# Mutating a minibinder against very-long-chain (3R)-3-hydroxyacyl-CoA dehydratase

The target was very-long-chain (3R)-3-hydroxyacyl-CoA dehydratase from Pentapetalae.

Target sequence: MPPPSNLYLFGYNSLQAFGWAIAIFRILSNFISTGSFYGGYASAGDLICLLQSVAFLEVIHGAIGLVPSGVVLPLMQWGGRTHFLLAIVRQIDEVQELPAVFITFLAWSLSEVHCIYCALSRGVVYW

Starting binder sequence: MLHLMAITLEAEQEVADRAEAVLDEFEEAMGHDDDPRRRRRIRFLRFAVSFFLPYLRFQLSLL

This is the structural model for those sequences.
Amino acid sequence: MPPPSNLYLFGYNSLQAFGWAIAIFRILSNFISTGSFYGGYASAGDLICLLQSVAFLEVIHGAIGLVPSGVVLPLMQWGGRTHFLLAIVRQIDEVQELPAVFITFLAWSLSEVHCIYCALSRGVVYW
Amino acid sequence: MLHLMAITLEAEQEVADRAEAVLDEFEEAMGHDDDPRRRRRIRFLRFAVSFFLPYLRFQLSLL
């Protein structure tokens, strides 16, 4: 029988994977529909802001020892992505629809889905 | 996975460089206007971009 912390981590990771998968769907759907990178931030920017903000819980998970990540590296990773997203891209409308923003969103989303898929397929949650 | 990280960091740097250029354009357009709220906002955004660019360069150097 898995401990309650493994059930919590499974639920958290599943919700994050679902959210990032929706983000992938939105940005690719917009790209296919319009034939352009324009609209990538408009279609998924608020969702990605929410997912990235909630991802601060991963820093807390490391800090309390729920996962073996430590605190410093997760905090730097979360801080860098959140600063880029909330302090720069969200604040400066003129850069929101650049192709580089689309590439960044797609790469972040694929990385999150890939990492969670790997954790689930290794059975980490089913200990 | 390292290739995806490098692509992402380069894309983030491109966005930050463009944001700096946009802020330069805004400051030139404001050269004769005296709107203190807008000026404070542009200063804050320039600080945010200026802080982030060295952080990105450091991360790129680790790859």

All structures here were computer models, and all effects on binding were predicted from them rather than measured.

## Trial 1: E12->V + V15->Y

Together, E12->V + V15->Y in the binder's first helix were predicted to destabilize the complex severely. The template, meaning the best design so far, remained the starting binder.

Binder E12 had rested against target F84 and hydrogen-bonded to W108, while binder V15 sat among target F84, V95, A100 and V101. The variant could not be placed reliably. Valine cannot form that hydrogen bond, and tyrosine may have been too bulky for the hydrophobic pocket, but the effects were not separated.

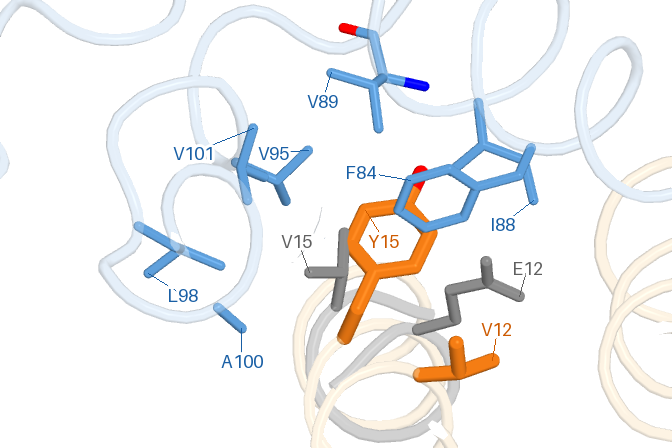
E12->V + V15->Y laid onto the template's pose near target F84, V95, A100 and V101, with old side chains gray, new ones orange and target residues blue. Only one of the repeated predictions is pictured each time, with dashes for its possible hydrogen bonds; the text follows the consensus of the predictions, so the two can differ.

## Trial 2: E12->Q + A48->H

Predicted affinity was essentially unchanged by E12->Q + A48->H, and the template stayed.

Binder Q12 kept the contact with target F84 and added T104, but lost the hydrogen bond to W108. In the second helix, binder A48 had hydrogen-bonded to target H83 through its backbone. H48 also bonded to H83 and lay against both it and A87, while binder F51 gained contact with H83. These changes may have canceled out, or each may have mattered little.

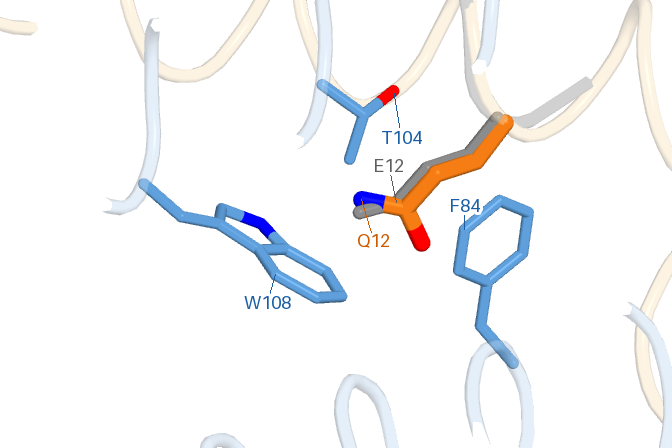
E12->Q beside target F84, T104 and W108.

## Trial 3: A48->H + Y55->F

The variant with A48->H + Y55->F ranked lower and was dropped.

Binder Y55 had lain against target G80 and hydrogen-bonded to the backbone of M76. Phenylalanine keeps the ring but lacks the hydroxyl needed for that bond. Since H48 had been tolerated in trial 2, the missing hydroxyl was the likelier cause, although the model was too uncertain to show new contacts.

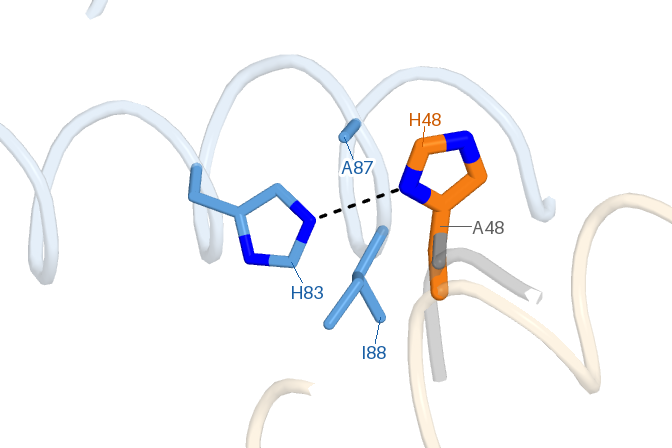
A48->H beside target H83, A87 and I88.

## Trial 4: E12->R + A19->G

Predicted affinity decreased with E12->R + A19->G, so neither mutation was kept.

No dependable binding arrangement emerged. Arginine reversed the charge of binder E12, the partner of target F84 and W108. Binder A19 had only grazed target I88, I92 and V95, but glycine's flexibility tends to weaken a helix. Either change could have been responsible.

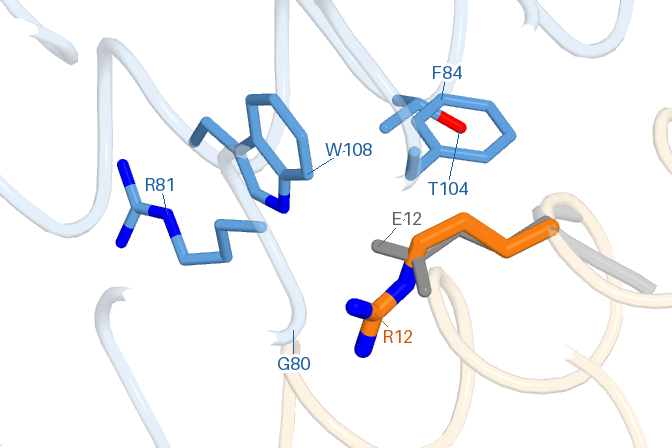
E12->R near target R81, F84, T104 and W108.

## Trial 5: A48->H + F52->Q

With A48->H + F52->Q, the design ranked higher and became the new template.

Binder F52 had pressed against target G80, H83, F84 and I88. Q52 stayed against the last three and formed hydrogen bonds to H83 and the backbone of G80. An amide plausibly suited this partly polar site because it could engage groups that a phenyl ring only covered. Binder H48 again bonded to target H83 and reached A87, and binder E12 settled against target W108. Q52 was never tested alone, so the gain belonged to the pair.

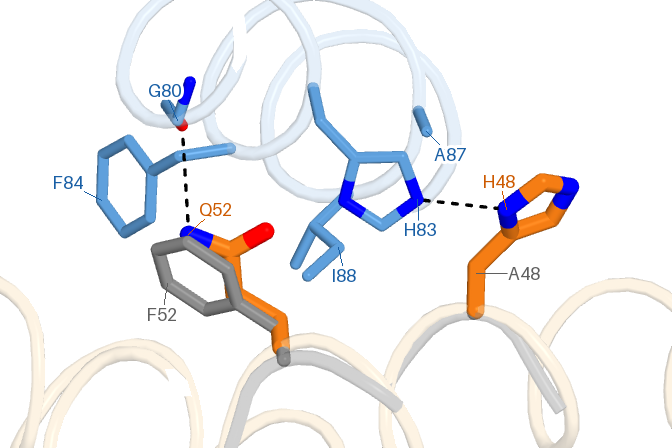
A48->H + F52->Q among target G80, H83, F84, A87 and I88.

## Trial 6: A19->P

A19->P ranked far below the template and was discarded.

Binder A19 made only marginal contact with target I88, I92 and V95, so lost packing seemed an insufficient explanation. Proline lacks the backbone NH that a helix needs, and it probably distorted the first helix between the interface residues on either side. The variant's position on the target was unresolved.

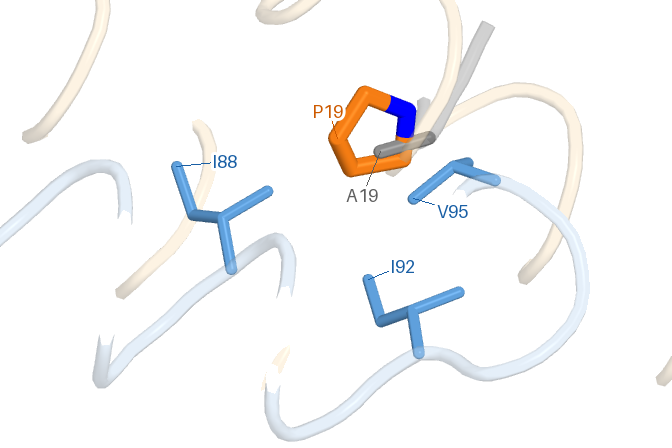
A19->P laid onto the template's pose, near target I88, I92 and V95.

## Trial 7: F26->R + F51->Q

The pair F26->R + F51->Q was predicted to destabilize the complex, leaving the template in place.

Binder F26 had leaned on target E94, and R26 formed a salt bridge with it. However, binder Q51 lost the faint contact F51 had made with target H83. Binder R41 also lost its hydrogen bond to the backbone of target Q91, and binder L45 its contact with target I92. These losses may have outweighed the salt bridge, though which mutation caused them was unclear.

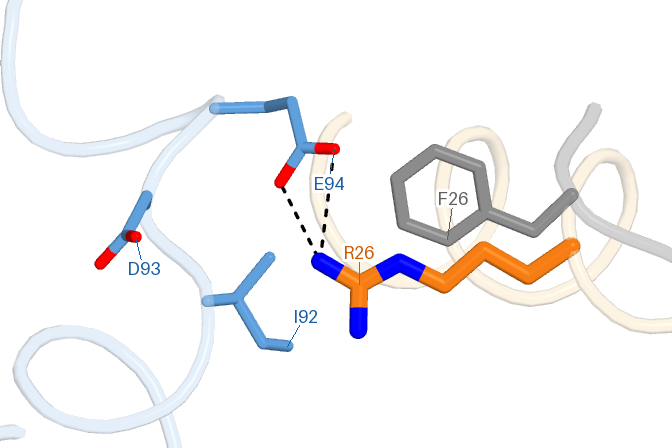
F26->R beside target I92, D93 and E94.

## Trial 8: E12->K

On its own, E12->K decreased predicted affinity and was not retained.

Binder K12 lay against target F84, T104 and W108, as E12 had, but made no hydrogen bond to W108. Lysine cannot accept a bond from the indole NH. Yet Q12 had also lacked that bond in trial 2 without an overall penalty, so the positive charge, close to target R81, was a plausible cause. The arginine variant of trial 4 fitted this reading.

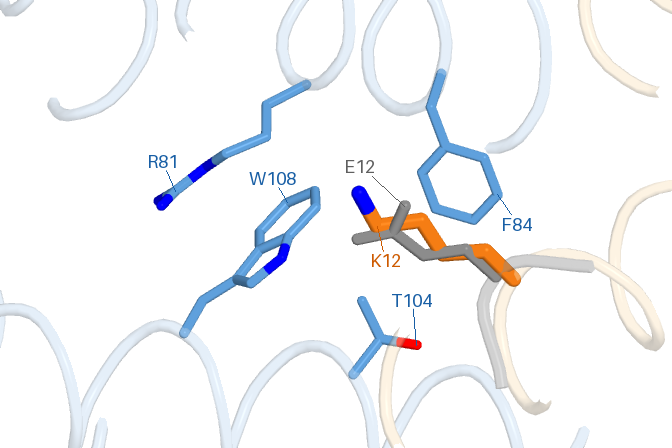
E12->K near target R81, F84, T104 and W108.

## Trial 9: L23->K + F26->R

A steep decrease in predicted affinity followed L23->K + F26->R, and the template was unchanged.

Binder L23 had made a hydrophobic contact with target I92, and binder F26 had touched target E94. This variant had no trustworthy placement. Because R26 could pair with E94 in trial 7, suspicion fell more on K23, which put a charge where leucine had met a nonpolar side chain.

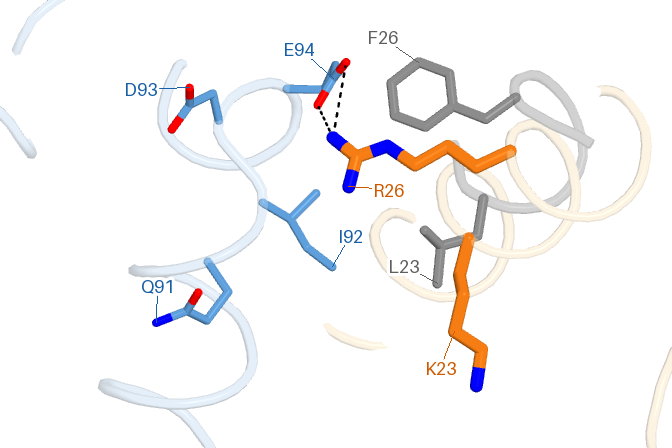
L23->K + F26->R near target Q91, I92, D93 and E94.

## Trial 10: L2->H

L2->H increased predicted affinity and was carried into the template.

Neither leucine nor histidine at this position, near the binder's N-terminus, made lasting contact with the target. The contacts therefore did not explain the gain.

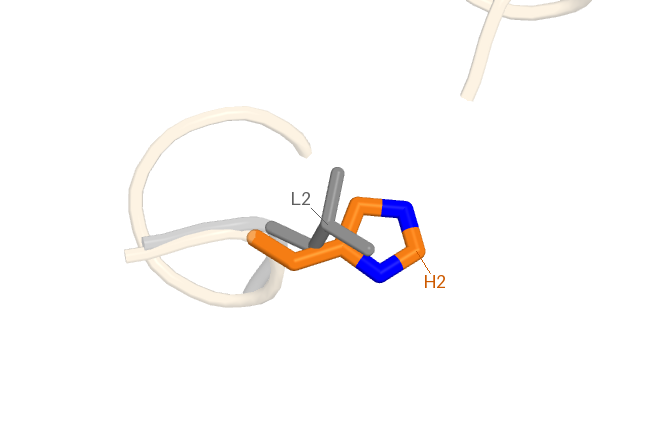
L2->H, with no target residue close enough to be drawn.

## Trial 11: A11->L + R18->F

The design carrying A11->L + R18->F ranked much lower and was set aside.

Binder A11 had fitted against target A100 and I103, and binder R18 had stretched along target V95 and L98. Leucine may have crowded a spot suited to a methyl group, while a rigid phenyl ring may have been a poor substitute for arginine's flexible chain. The model was too uncertain to support either idea directly.

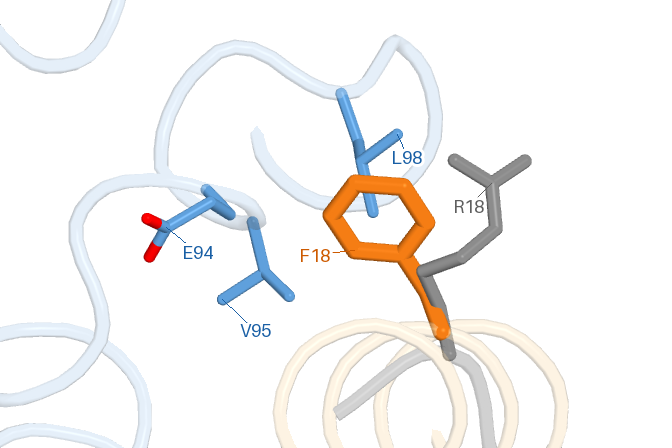
R18->F laid onto the template's pose, near target E94, V95 and L98.

## Trial 12: R18->F + V22->M

R18->F + V22->M was predicted to destabilize the complex greatly, so the template stood.

Binder R18 had contacted target V95 and L98, with binder V22 one turn along the helix against target E94. Again the binder could not be positioned with confidence. F18 was common to this trial and the previous one, suggesting that a nonpolar surface did not necessarily favor a more hydrophobic partner. The longer M22 could also have contributed.

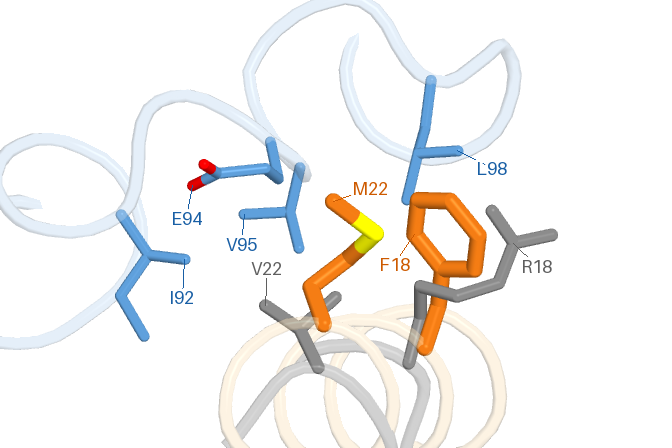
R18->F + V22->M laid onto the template's pose, near target I92, E94, V95 and L98.

## Trial 13: E12->Q

Tested alone, E12->Q ranked about level with the template and was not adopted.

Binder Q12 preserved the contacts with target F84, T104 and W108 but gave up the hydrogen bond to W108, while binder T8 gained contact with target T104. That bond and the negative charge thus appeared dispensable. Comparison with K12 suggested that avoiding a positive charge mattered more.

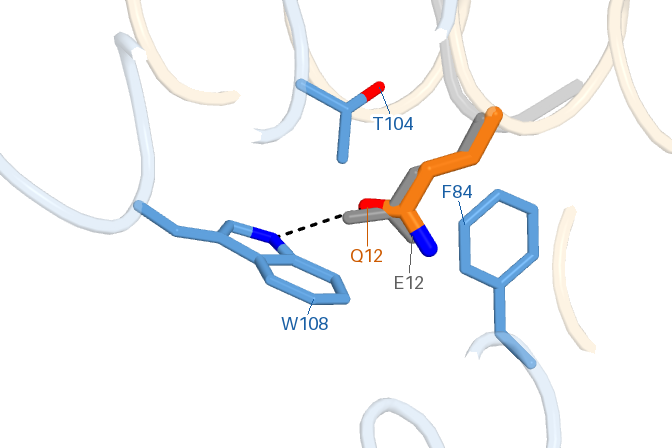
E12->Q against target F84, T104 and W108.

## Trial 14: I7->K + V22->A

Predicted affinity fell with I7->K + V22->A, and both mutations were left behind.

Binder I7 had brushed target I103, whereas K7 found no stable partner. Binder A22 still touched target E94, but the neighboring binder R18 lost its contact with target V95. Thinner hydrophobic packing at either site could have accounted for the decrease.

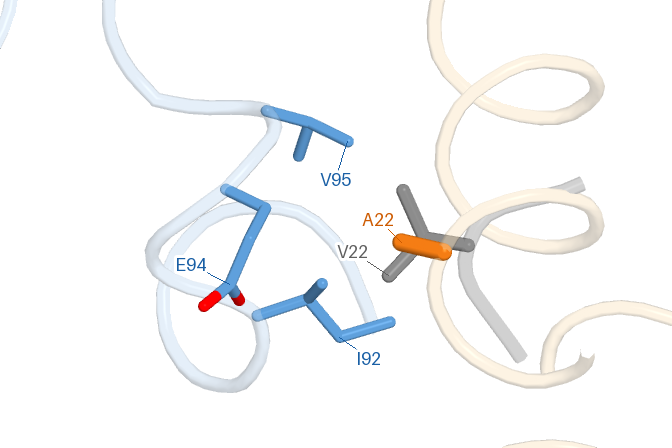
V22->A near target I92, E94 and V95.

## Trial 15: V15->L + L45->E

Combining V15->L + L45->E sent the design far down the ranking, and the template held.

Binder V15 had occupied the pocket formed by target F84, V95, A100 and V101, and binder L45, in the second helix, had rested on target Q91 and I92. The new contacts could not be established. Leucine may have overfilled the pocket, as suspected for tyrosine in trial 1, and glutamate would have been costly to bury against I92.

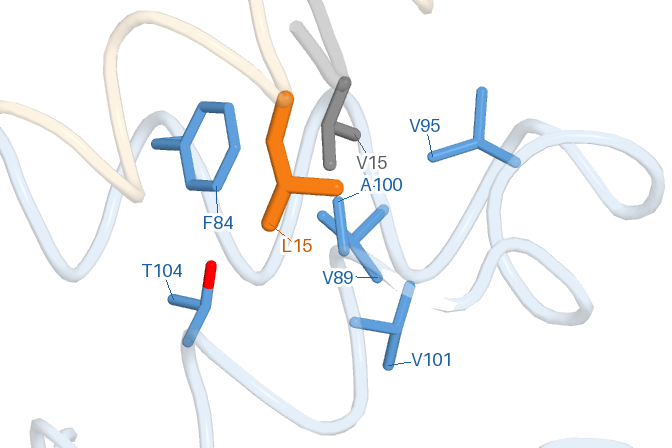
V15->L among target F84, V95, A100 and V101.

## Trial 16: R18->I + Q52->V

For R18->I + Q52->V, predicted affinity decreased sharply, and the variant was abandoned.

Valine could not reproduce the hydrogen bonds from binder Q52 to target H83 and the G80 backbone. Isoleucine shortened binder R18, which had reached target V95 and L98, and removed its charge. Both new residues are also beta-branched and less favorable in helices. With no reliable model of the complex, these explanations remained tentative.

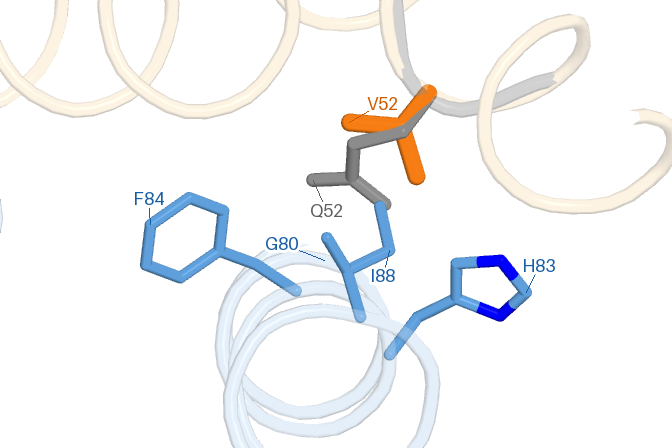
Q52->V near target G80, H83, F84 and I88.

## Trial 17: F26->K

The single mutation F26->K was predicted to stabilize the complex and entered the template.

Binder F26 had simply rested against target E94, whereas K26 formed a salt bridge with it. A positive amine complements a carboxylate better than a phenyl ring does, which probably explained the gain. R26 had made the same bridge in trial 7, so that variant's lower rank may have come from its accompanying mutation or from arginine's different shape.

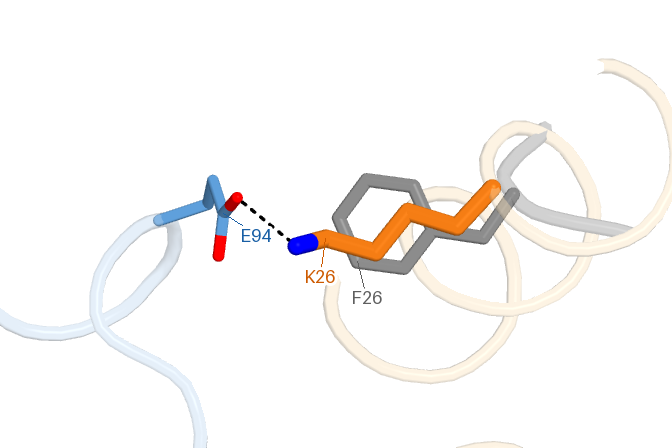
F26->K beside target E94.

## Trial 18: A6->R + T8->A

A6->R + T8->A ranked higher, and this variant became the template.

Binder position 6 had no consistent target contact as either alanine or arginine. Binder T8 had lain against target A107, while A8 only skimmed T104, A107 and W108. Nearby, binder M1 gained contacts with target S111 and H114, and binder L4 with target L110. The smaller, helix-favoring alanine may have let the N-terminal end settle closer, but its effect was not separated from that of R6.

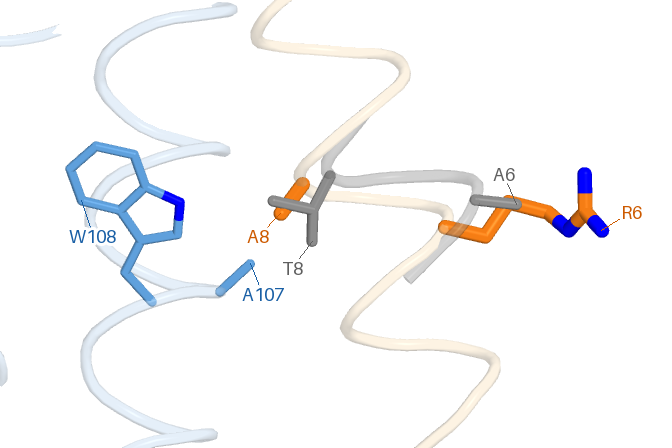
A6->R + T8->A, with target A107 and W108.

## The final design

The best design overall carried L2->H + A6->R + T8->A + F26->K + A48->H + F52->Q. It ranked far above the starting binder, and its interface was predicted with confidence.

Final binder sequence: MHHLMRIALEAEQEVADRAEAVLDEKEEAMGHDDDPRRRRRIRFLRFHVSFQLPYLRFQLSLL

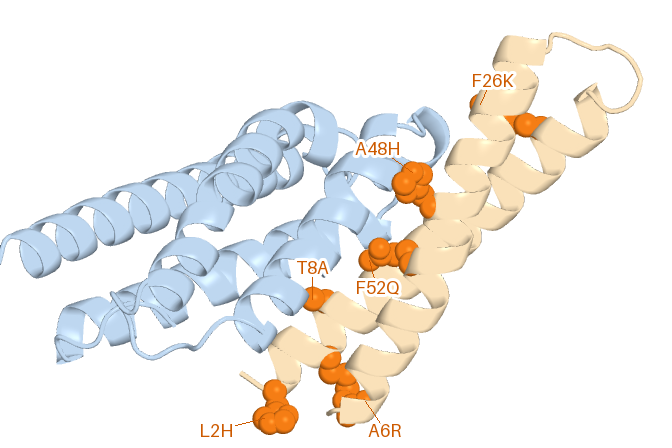
The whole final complex, with the target pale blue, the binder pale orange and side chains that differ from the start as orange spheres.

## What the predictions favored against this target

Along the binder's first helix, the predictions favored compact nonpolar residues at the center: A11 against target A100, I103 and T104, and V15 among target F84, V95, A100 and V101. Binder position 12 suited glutamate or glutamine against target F84, T104 and W108. Farther along, the favored binder residues were the long, flexible R18 over target V95 and L98, the hydrophobic L23 on target I92, and V22 and K26 at target E94, with the lysine supplying a salt bridge. At the N-terminal end, binder M1 and L4 covered the target helix from A107 to C115, with the small A8 nearby.

On the second helix, the predictions favored hydrogen-bonding side chains: binder H48 and Q52 for target H83, Q52 also for the target G80 backbone, and Y55 for the target M76 backbone. Binder R41 bonded to target Q91, while binder L45, V49 and F58 provided nonpolar contact with target Q91, I88 and M76, respectively.

The clearest changes to avoid were proline at binder position 19 and lysine at 12, each of which lowered predicted affinity on its own. Evidence from paired mutations also argued, less firmly, against larger residues at 11 and 15, phenylalanine or isoleucine at 18, charges at 23 and 45, valine at 52 and loss of the hydroxyl at 55.